# Fitting a nanobody to an HPr protein

How does a binder grip a surface where charged and oily groups lie side by side? Charges give up water reluctantly and need partners when buried, while hydrocarbon needs a close fit. The target here, an HPr family phosphocarrier protein from Intestinimonas, poses this problem with its mix of aspartates, basic residues and hydrophobic side chains.

Target sequence: MTTFPIQLTSVSDIKAFVDAASRLDCDVDVICGRYLVDGKSIMGLFSIDLSEPIHVQVQGSQAQADIFMRAIQKFLIK

Starting nanobody (VHH): QVQLVESGGGLVQAEGSLRLSCLVSGDVSMSNIMGWYRQAPGKQREFVARIDRGGKLSYADSVRGRFTISKDNSKKTLYLQMGSLQPEDTAVYYCRLRSDFAYWGQGTQVTVSS

Structure prediction before any mutation:
């Protein structure tokens, strides 16, 4: 289980994120306060407040998490 | 309170079959995303199979063609039919349900002898 913070600011950012998440076979969870949003659902991501950083959790191996993090590298918060 | 309880694991010879069950209790819809994951000793947990909210099925490459995920909404039970089992399928198998929260079972051991 790997959790990391990201910032998404535009519709194109959201689309790129969802595309990357959808390429993984395992679940990708977007942590939104006390509940989860499906990282593979563009409508789900449009439903949350993205003005603040969000946390993402890849429900797979570290190798899958690394592949995903590389694909979304420009959204990662240092 | 939502609980997931796996059963059906055990010891089986190579090329054998097992069916795992995951009984879902509590106030949660069976239309949520559900799946199976597994963890072999000394290894990281890995994805096995998934049913999304639309009913789309996905499988890890290592099990595709040998395993079948399914569910029975009236029995609130998720299944994993495992065929052509090999020693590398030996692991603890976990059921997962994702609604607004993620729920995991405590796992059931599958051991495949050569």
């Amino acid at each position: 289980m790997t959790t990391f913070p990201i910032q998404l600011t535009s519709v194109s950012d959201i689309k790129a994120f969802v595309d990357a998440a959808s390429r993984l076979d395992c679940d990708v969870d977007v942590i939104c306060g006390r509940y989860l949003v499906d990282g593979k659902s563009i409508m789900g991501l449009f439903s949350i407040d993205l003005s603040e950083p969000i946390h993402v959790q890849v429900q797979g191996s570290q190798a899958q998490a690394d592949i995903f993090m590389r694909a979304i590298q420009k959204f990662l918060i240092k | 309170q939502v609980q997931l309880v796996e059963s059906g694991g055990g010891l089986v010879q190579a090329e054998g079959s097992l069916r795992l069950s995951c009984l879902v209790s509590g106030d949660v819809s069976m239309s949520n995303i559900m799946g199976w994951y597994r963890q072999a000793p000394g290894k990281q947990r890995e994805f096995v199979a998934r049913i999304d909210r639309g009913g789309k099925l996905s499988y890890a490459d290592s099990v595709r063609g040998r395993f079948t995920i399914s569910k029975d909404n009236s029995k609130k039970t998720l299944y994993l039919q495992m065929g052509s089992l090999q020693p590398e399928d030996t692991a603890v198998y976990y059921c997962r349900l994702r609604s607004d929260f993620a729920y995991w079972g405590q796992g059931t051991q599958v051991t495949v002898s050569s």

Every structure and outcome here is a computational prediction, and none comes from an assay. Residues are numbered sequentially along each chain, without an antibody numbering scheme. Each round mutates the baseline, the best design so far, which is initially the starting nanobody.

## Round 1: R50H

The starting nanobody has no reliable docking position, so its CDR2 residue R50 has no known partner. What happens to predicted affinity with R50H?

It falls, and the variant also fails to dock convincingly. Histidine is shorter and mostly uncharged, but no contacts are available to explain the loss.

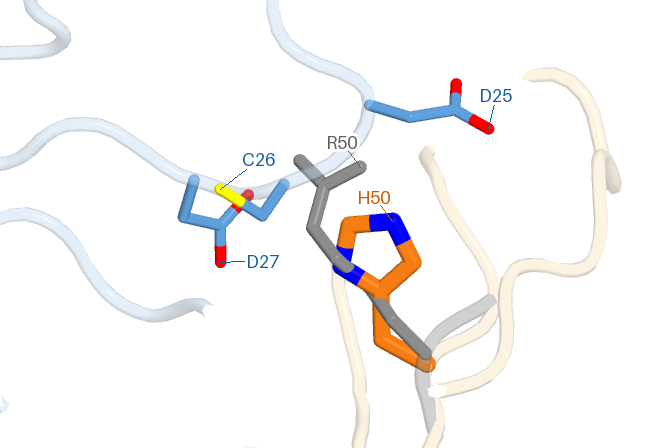
R50H near target D25, C26 and D27, with the old binder laid onto the new pose, the old side chain in gray, the new in orange and target residues in blue. These views use one predicted model apiece and draw its polar contacts as dashes; the text follows the consensus of the predictions, so the two can differ.

## Round 2: R50K

Lysine keeps the positive charge of binder R50, whose contacts are unknown. Is R50K an upgrade, a downgrade or a lateral move?

It is a predicted downgrade, with the placement still uncertain. Charge alone may not replace arginine's broad, hydrogen-bonding guanidinium group.

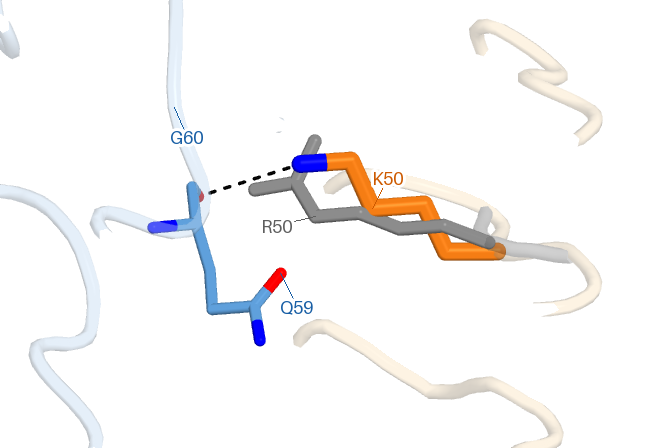
R50K near target Q59 and G60, with the old binder laid onto the new pose.

## Round 3: A102N

Binder A102, in CDR3, has no established contact either. Following A102N, how does binding compare with the baseline?

The variant is predicted to bind worse. Asparagine adds a polar amide, but without a trustworthy pose the cause stays open.

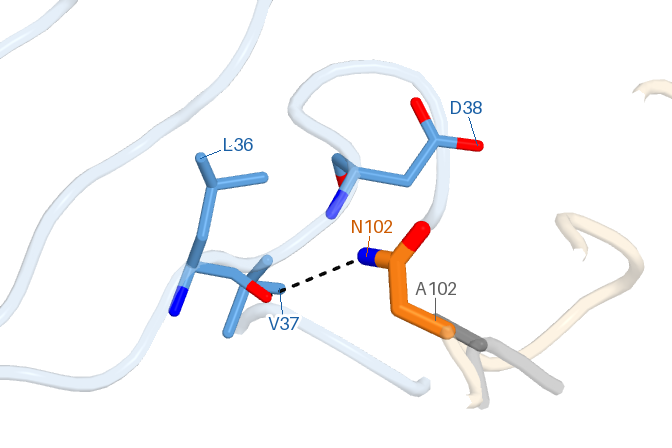
A102N near target L36, V37 and D38, with the old binder laid onto the new pose.

## Round 4: R98G+F101R

Neither R98 nor F101 in the binder's CDR3 has a known partner yet. How would R98G+F101R change the interaction?

It is expected to weaken it, and no dependable pose emerges. The pair moves a charge, removes a ring and adds flexibility, and these effects cannot be separated.

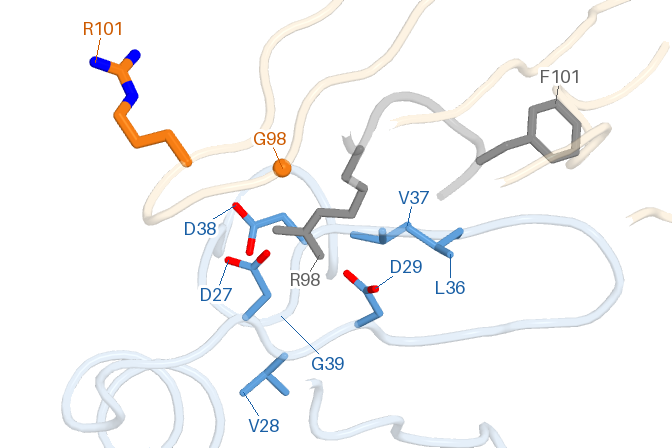
R98G+F101R beside target D27, D29, L36 and D38.

## Round 5: R96K+F101I

Binder R96 and F101, both in CDR3, are likewise unplaced against the target. Were the nanobody to carry R96K+F101I, how would it fare?

The prediction is worse than the baseline, with docking unresolved. One mutation keeps a charge and the other keeps hydrophobicity, but both alter shape, and either could be responsible.

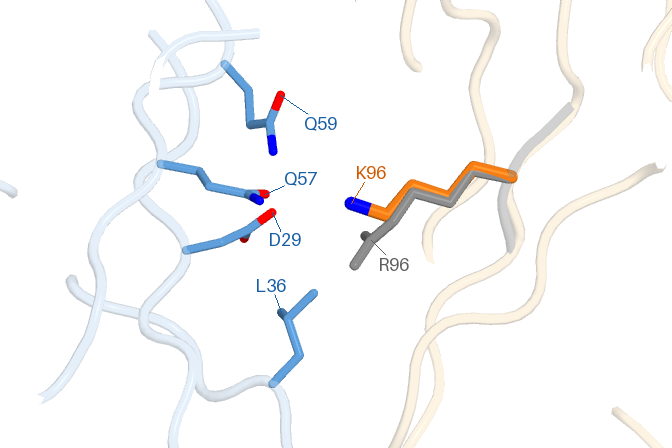
R96K near target D29, L36, Q57 and Q59, with the old binder laid onto the new pose.

## Round 6: D100G+F101R

Binder D100 is an acidic CDR3 residue that, like F101, has no defined contacts. What does D100G+F101R do to predicted affinity?

Predicted affinity drops, and the pose remains doubtful. A more positive loop is apparently not enough when it comes with a glycine and the loss of a ring.

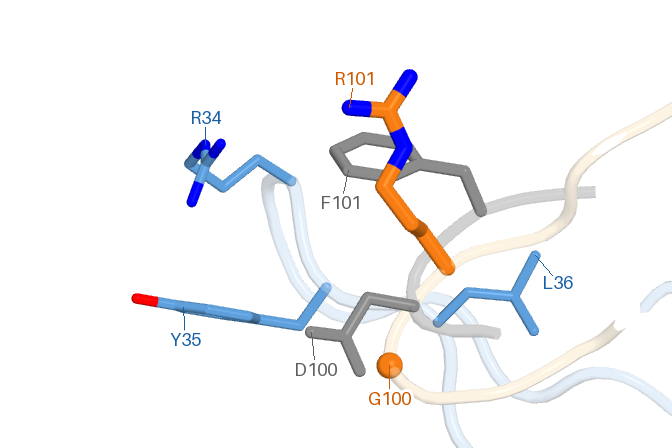
D100G+F101R beside target R34, Y35 and L36.

## Round 7: R50Y

R50Y puts a neutral aromatic ring in place of the binder's still unplaced CDR2 arginine. Is this a step up, down or sideways?

It is a step down in the prediction, again without credible docking. Histidine, lysine and tyrosine all trail arginine here, for reasons no contact yet reveals.

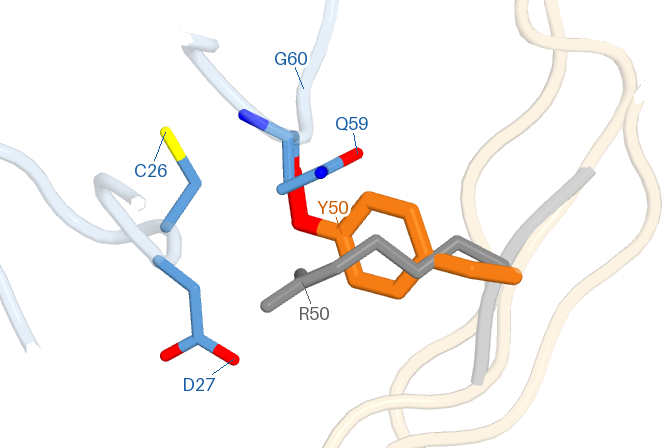
R50Y near target C26, D27, Q59 and G60, with the old binder laid onto the new pose.

## Round 8: D100R

D100R reverses the charge of binder D100, which has no identified partner. How does the resulting nanobody compare with the baseline?

It is predicted to bind far better, and D100R is carried forward as the baseline. A definite pose appears, in which R100 forms a backbone-to-backbone hydrogen bond with target D38 and rests against target M43 and G44.

Removing a negative charge probably eases the approach to a patch rich in aspartates, while the long side chain adds packing. R100 itself shows no salt bridge.

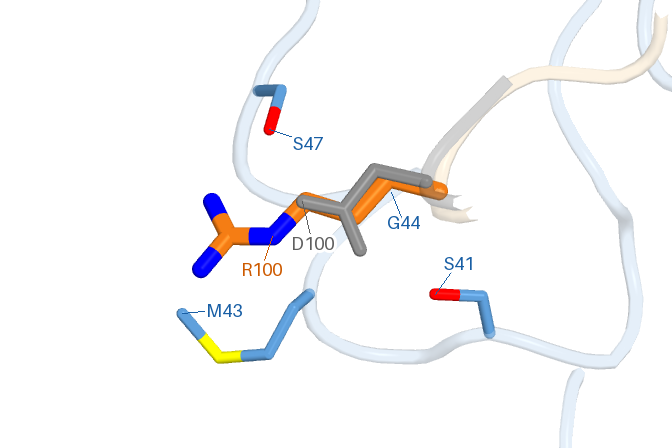
D100R near target S41, M43, G44 and S47, with the old binder laid onto the new pose.

## Round 9: F101H

Binder F101 now lies against the target strand residues Y35, L36 and V37. How would the smaller, more polar ring of F101H affect the interaction?

It is expected to make little difference, so the baseline stays. The nanobody shifts, and H101 retains only target Y35. Binder framework residue Y37 gains a hydrogen bond to the backbone of target D27, and binder F47 settles against target D25 and C26.

Meanwhile, binder R96 and R98 stop packing against D27, and R98 loses its salt bridge there. The gains and losses plausibly cancel.

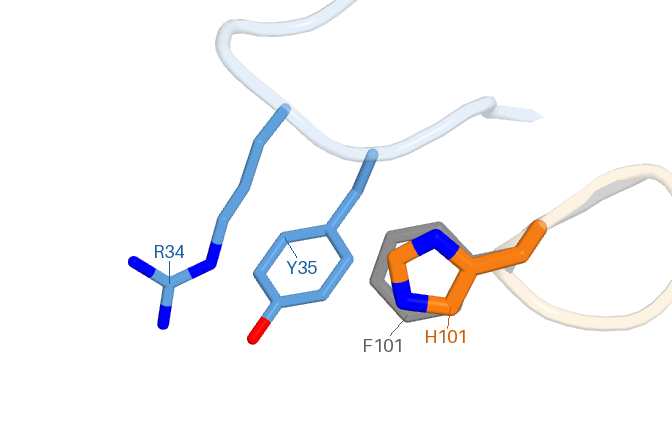
F101H near target R34 and Y35, with the old binder laid onto the new pose.

## Round 10: R50P+F101L

Binder R50 only grazes target D27, while binder F101 covers target Y35, L36 and V37. How would a nanobody with R50P+F101L fare?

Far worse, by prediction, and it no longer docks reliably. Proline may distort the backbone, and leucine lacks a flat ring to lay against Y35, but their shares of the loss are unknown.

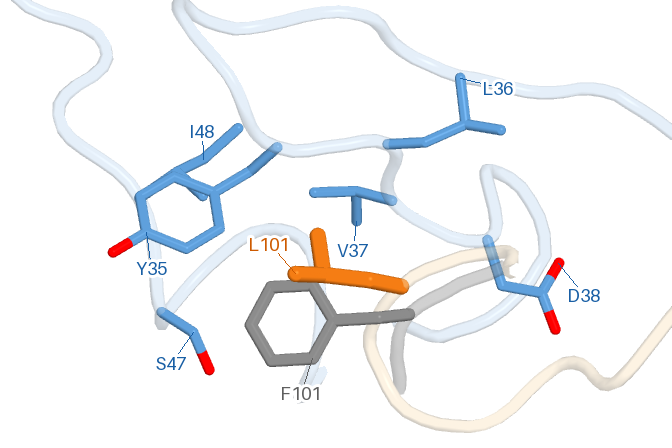
F101L near target Y35, L36, V37 and D38, with the variant laid onto the earlier design's pose.

## Round 11: R50F

Binder R50 has just that faint contact with target D27. How does predicted affinity respond to R50F alone?

It falls sharply, and the pose becomes uncertain. So slight a contact does not explain so large a loss. Arginine may attract the acidic patch from a distance or support the nanobody's own structure.

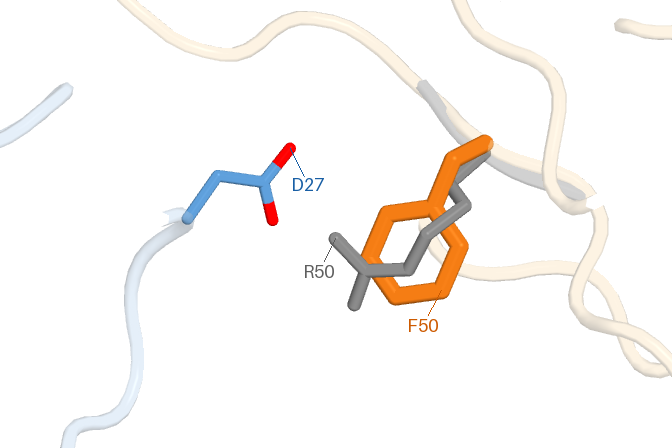
R50F near target D27, with the variant laid onto the earlier design's pose.

## Round 12: R50L+R98P

Binder R50 brushes target D27, while binder R98 packs against D27 and forms salt bridges with it and target D38. Does R50L+R98P move the design up, down or sideways?

It is a large predicted downgrade, with no dependable pose. Positive charge is stripped from beside the aspartates, and proline constrains CDR3. Since replacing R50 alone can be this costly, R98P cannot be singled out.

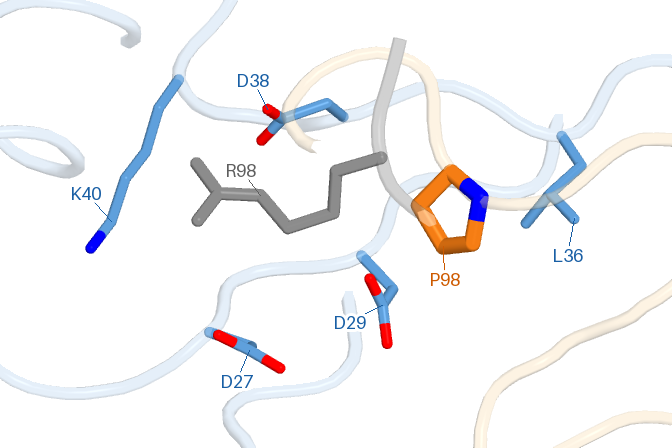
R98P beside target D27, D29, L36, D38 and K40.

## Round 13: G54Y

Binder G54, in CDR2, makes no lasting contact with the target. After G54Y, how does binding compare?

Predicted binding is comparable, and the baseline is unchanged. The tyrosine finds no stable partner either, so this position probably lies outside the interface.

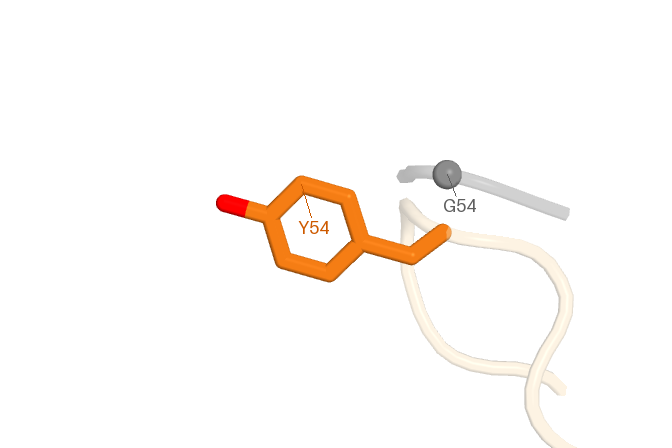
G54Y, with no target residue close enough to be drawn.

## Round 14: R100K

Binder R100 hydrogen-bonds backbone to backbone with target D38 and leans on target M43 and G44. What would R100K do to the interaction?

It is predicted to weaken it. Lysine keeps the charge and the same contacts, so these do not account for the difference. Arginine's wider, flatter tip may simply pack better.

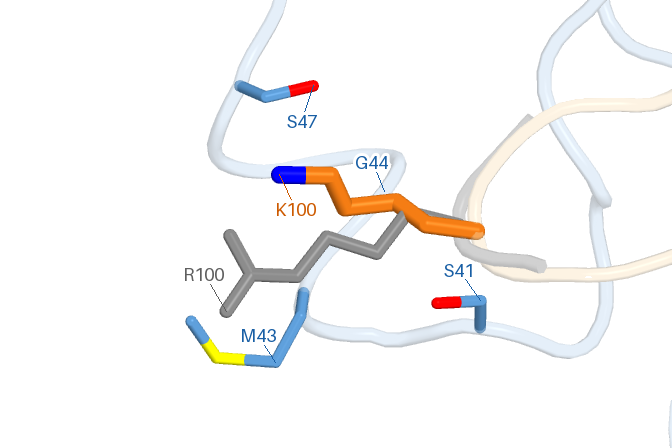
R100K beside target S41, M43, G44 and S47.

## Round 15: I33P+F101H

Binder I33, in CDR1, has no persistent target contact, and binder F101 sits on target Y35, L36 and V37. Were the nanobody to carry I33P+F101H, how would it do?

It is predicted to do better, and both mutations join the baseline. P33 lightly touches target D27 and D38, while H101 packs against Y35. The pose shifts, again bringing binder Y37 to the backbone of D27 and binder F47 onto target D25 and C26. Binder R98 lets go of D27, and binder R100 loses its backbone bond to D38.

F101H alone was neutral, so I33P appears to tip the balance, at least alongside histidine. Its contacts are meagre, and it may act by stiffening CDR1.

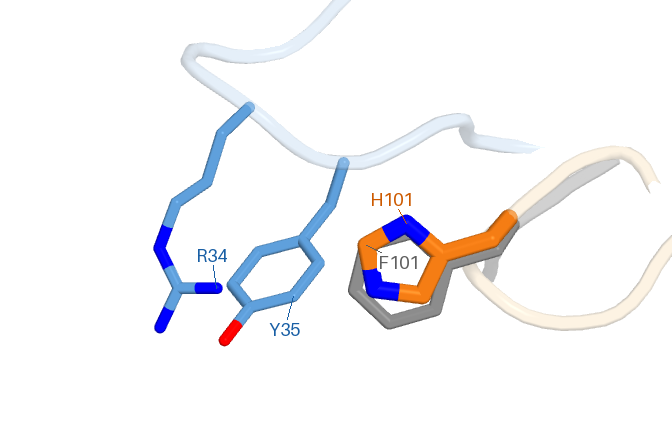
F101H near target R34 and Y35, with the old binder laid onto the new pose.

## Round 16: R50K

In the shifted pose, binder R50 packs against target D27 and forms a salt bridge with it, although the like-charged target K40 is close. What does R50K now do to predicted affinity?

Predicted affinity falls steeply, and reliable docking is lost. As in round 2, keeping the charge does not suffice. Arginine's reach and hydrogen-bonding geometry probably matter too.

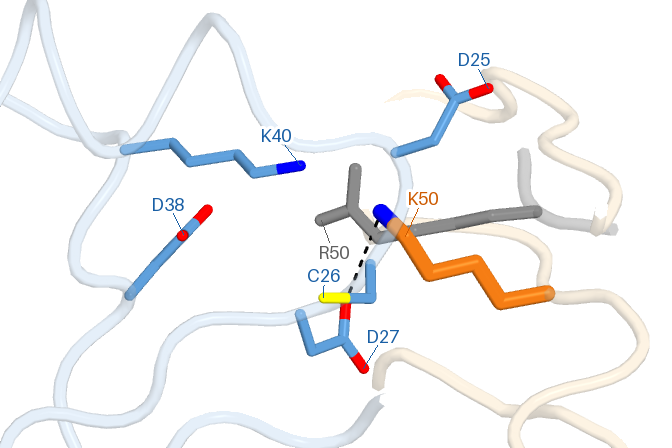
R50K beside target D25, C26, D27, D38 and K40.

## Round 17: R96N

Binder R96 forms salt bridges with target D27 and D29 and packs against D27 and target Q59. Should R96N count as an upgrade, a downgrade or neither?

It is a severe predicted downgrade, leaving no convincing pose. Short, neutral asparagine cannot form salt bridges and probably cannot span these aspartates.

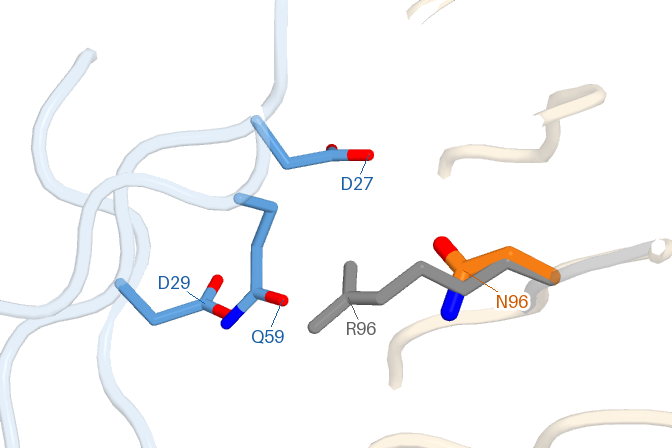
R96N near target D27, D29 and Q59, with the variant laid onto the earlier design's pose.

## Round 18: R98L

Binder R98 now pairs its charge with target D29 and D38 and packs against target L36 and D38. Following R98L, how does the nanobody compare?

It is predicted to bind better, and R98L enters the baseline. Leucine gives up the salt bridges but keeps the packing on L36 and D38. Binder R50 gains a salt bridge to D38 while ceasing to pack on target D27, and binder R96 no longer packs on target Q59.

Leucine likely suits the hydrophobic L36, and the charge at position 98 may be dispensable because R50 and R96 can serve the same aspartates.

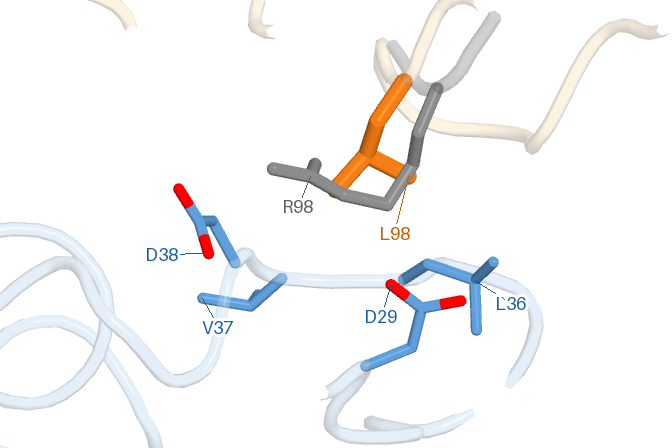
R98L beside target D29, L36, V37 and D38.

## Round 19: L98G+R100H

Binder L98 rests on target L36 and D38. Binder R100 now packs against target Y35 and hydrogen-bonds backbone to backbone with L36. How would L98G+R100H alter the interaction?

It is expected to weaken it greatly, so the baseline stands. The nanobody takes a different pose, with G98 scarcely reaching D38. H100 makes a backbone bond with D38 and lies against target M43 and G44. Lost packing, a looser loop and lost charge could all contribute, and neither mutation is tested alone.

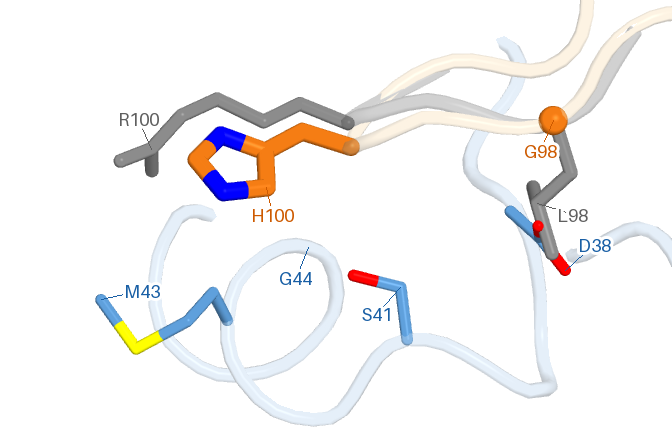
L98G+R100H near target D38, S41, M43 and G44, with the old binder laid onto the new pose.

## What does this target want from a binder?

The best design comes from round 18 and carries I33P+R98L+D100R+F101H. It has a confidently modelled interface and is predicted to bind far better than the starting nanobody.

Final sequence: QVQLVESGGGLVQAEGSLRLSCLVSGDVSMSNPMGWYRQAPGKQREFVARIDRGGKLSYADSVRGRFTISKDNSKKTLYLQMGSLQPEDTAVYYCRLLSRHAYWGQGTQVTVSS

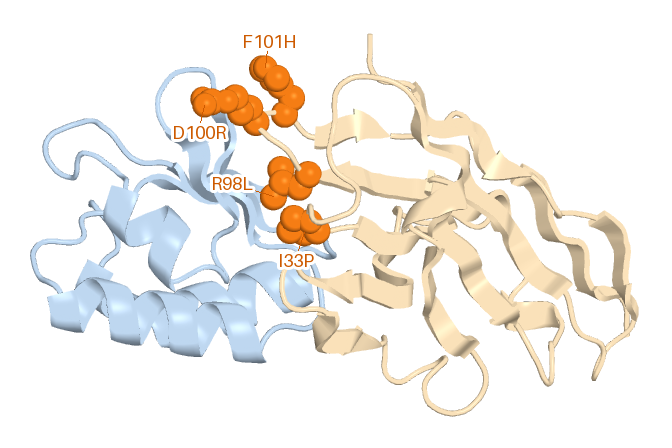
The whole final complex, with the target in pale blue, the binder in pale orange and side chains that differ from the start as orange spheres.

The predictions favor arginines facing the target's aspartates. Binder R50 pairs with target D27 and D38, and binder R96 with target D27 and D29. Every variant that replaces either arginine fares worse.

Along the neighboring target strand, they favor packing and backbone pairing. Leucine at binder position 98 covers target L36 and D38, while arginine at 100 lies on target Y35 and bonds to the backbone of L36. A ring at 101 also meets Y35, with histidine preferred in combination with proline at 33.

The modelled interface extends to the binder's framework, which is never mutated here. Binder Y37 hydrogen-bonds to target D27 and packs on target Q59, binder F47 covers target D25 and C26, and binder R64 forms a salt bridge with D25. Like charges remain close where binder D61 approaches D25 and binder R50 approaches target K40.

The predictions argue against an acid at binder position 100, against lysine as a stand-in for arginine at 50 or 100, and against a short, neutral residue at 96. Glycine or proline at 98 also looks risky, though each appears only with another mutation, and added bulk at 54 brings no predicted gain.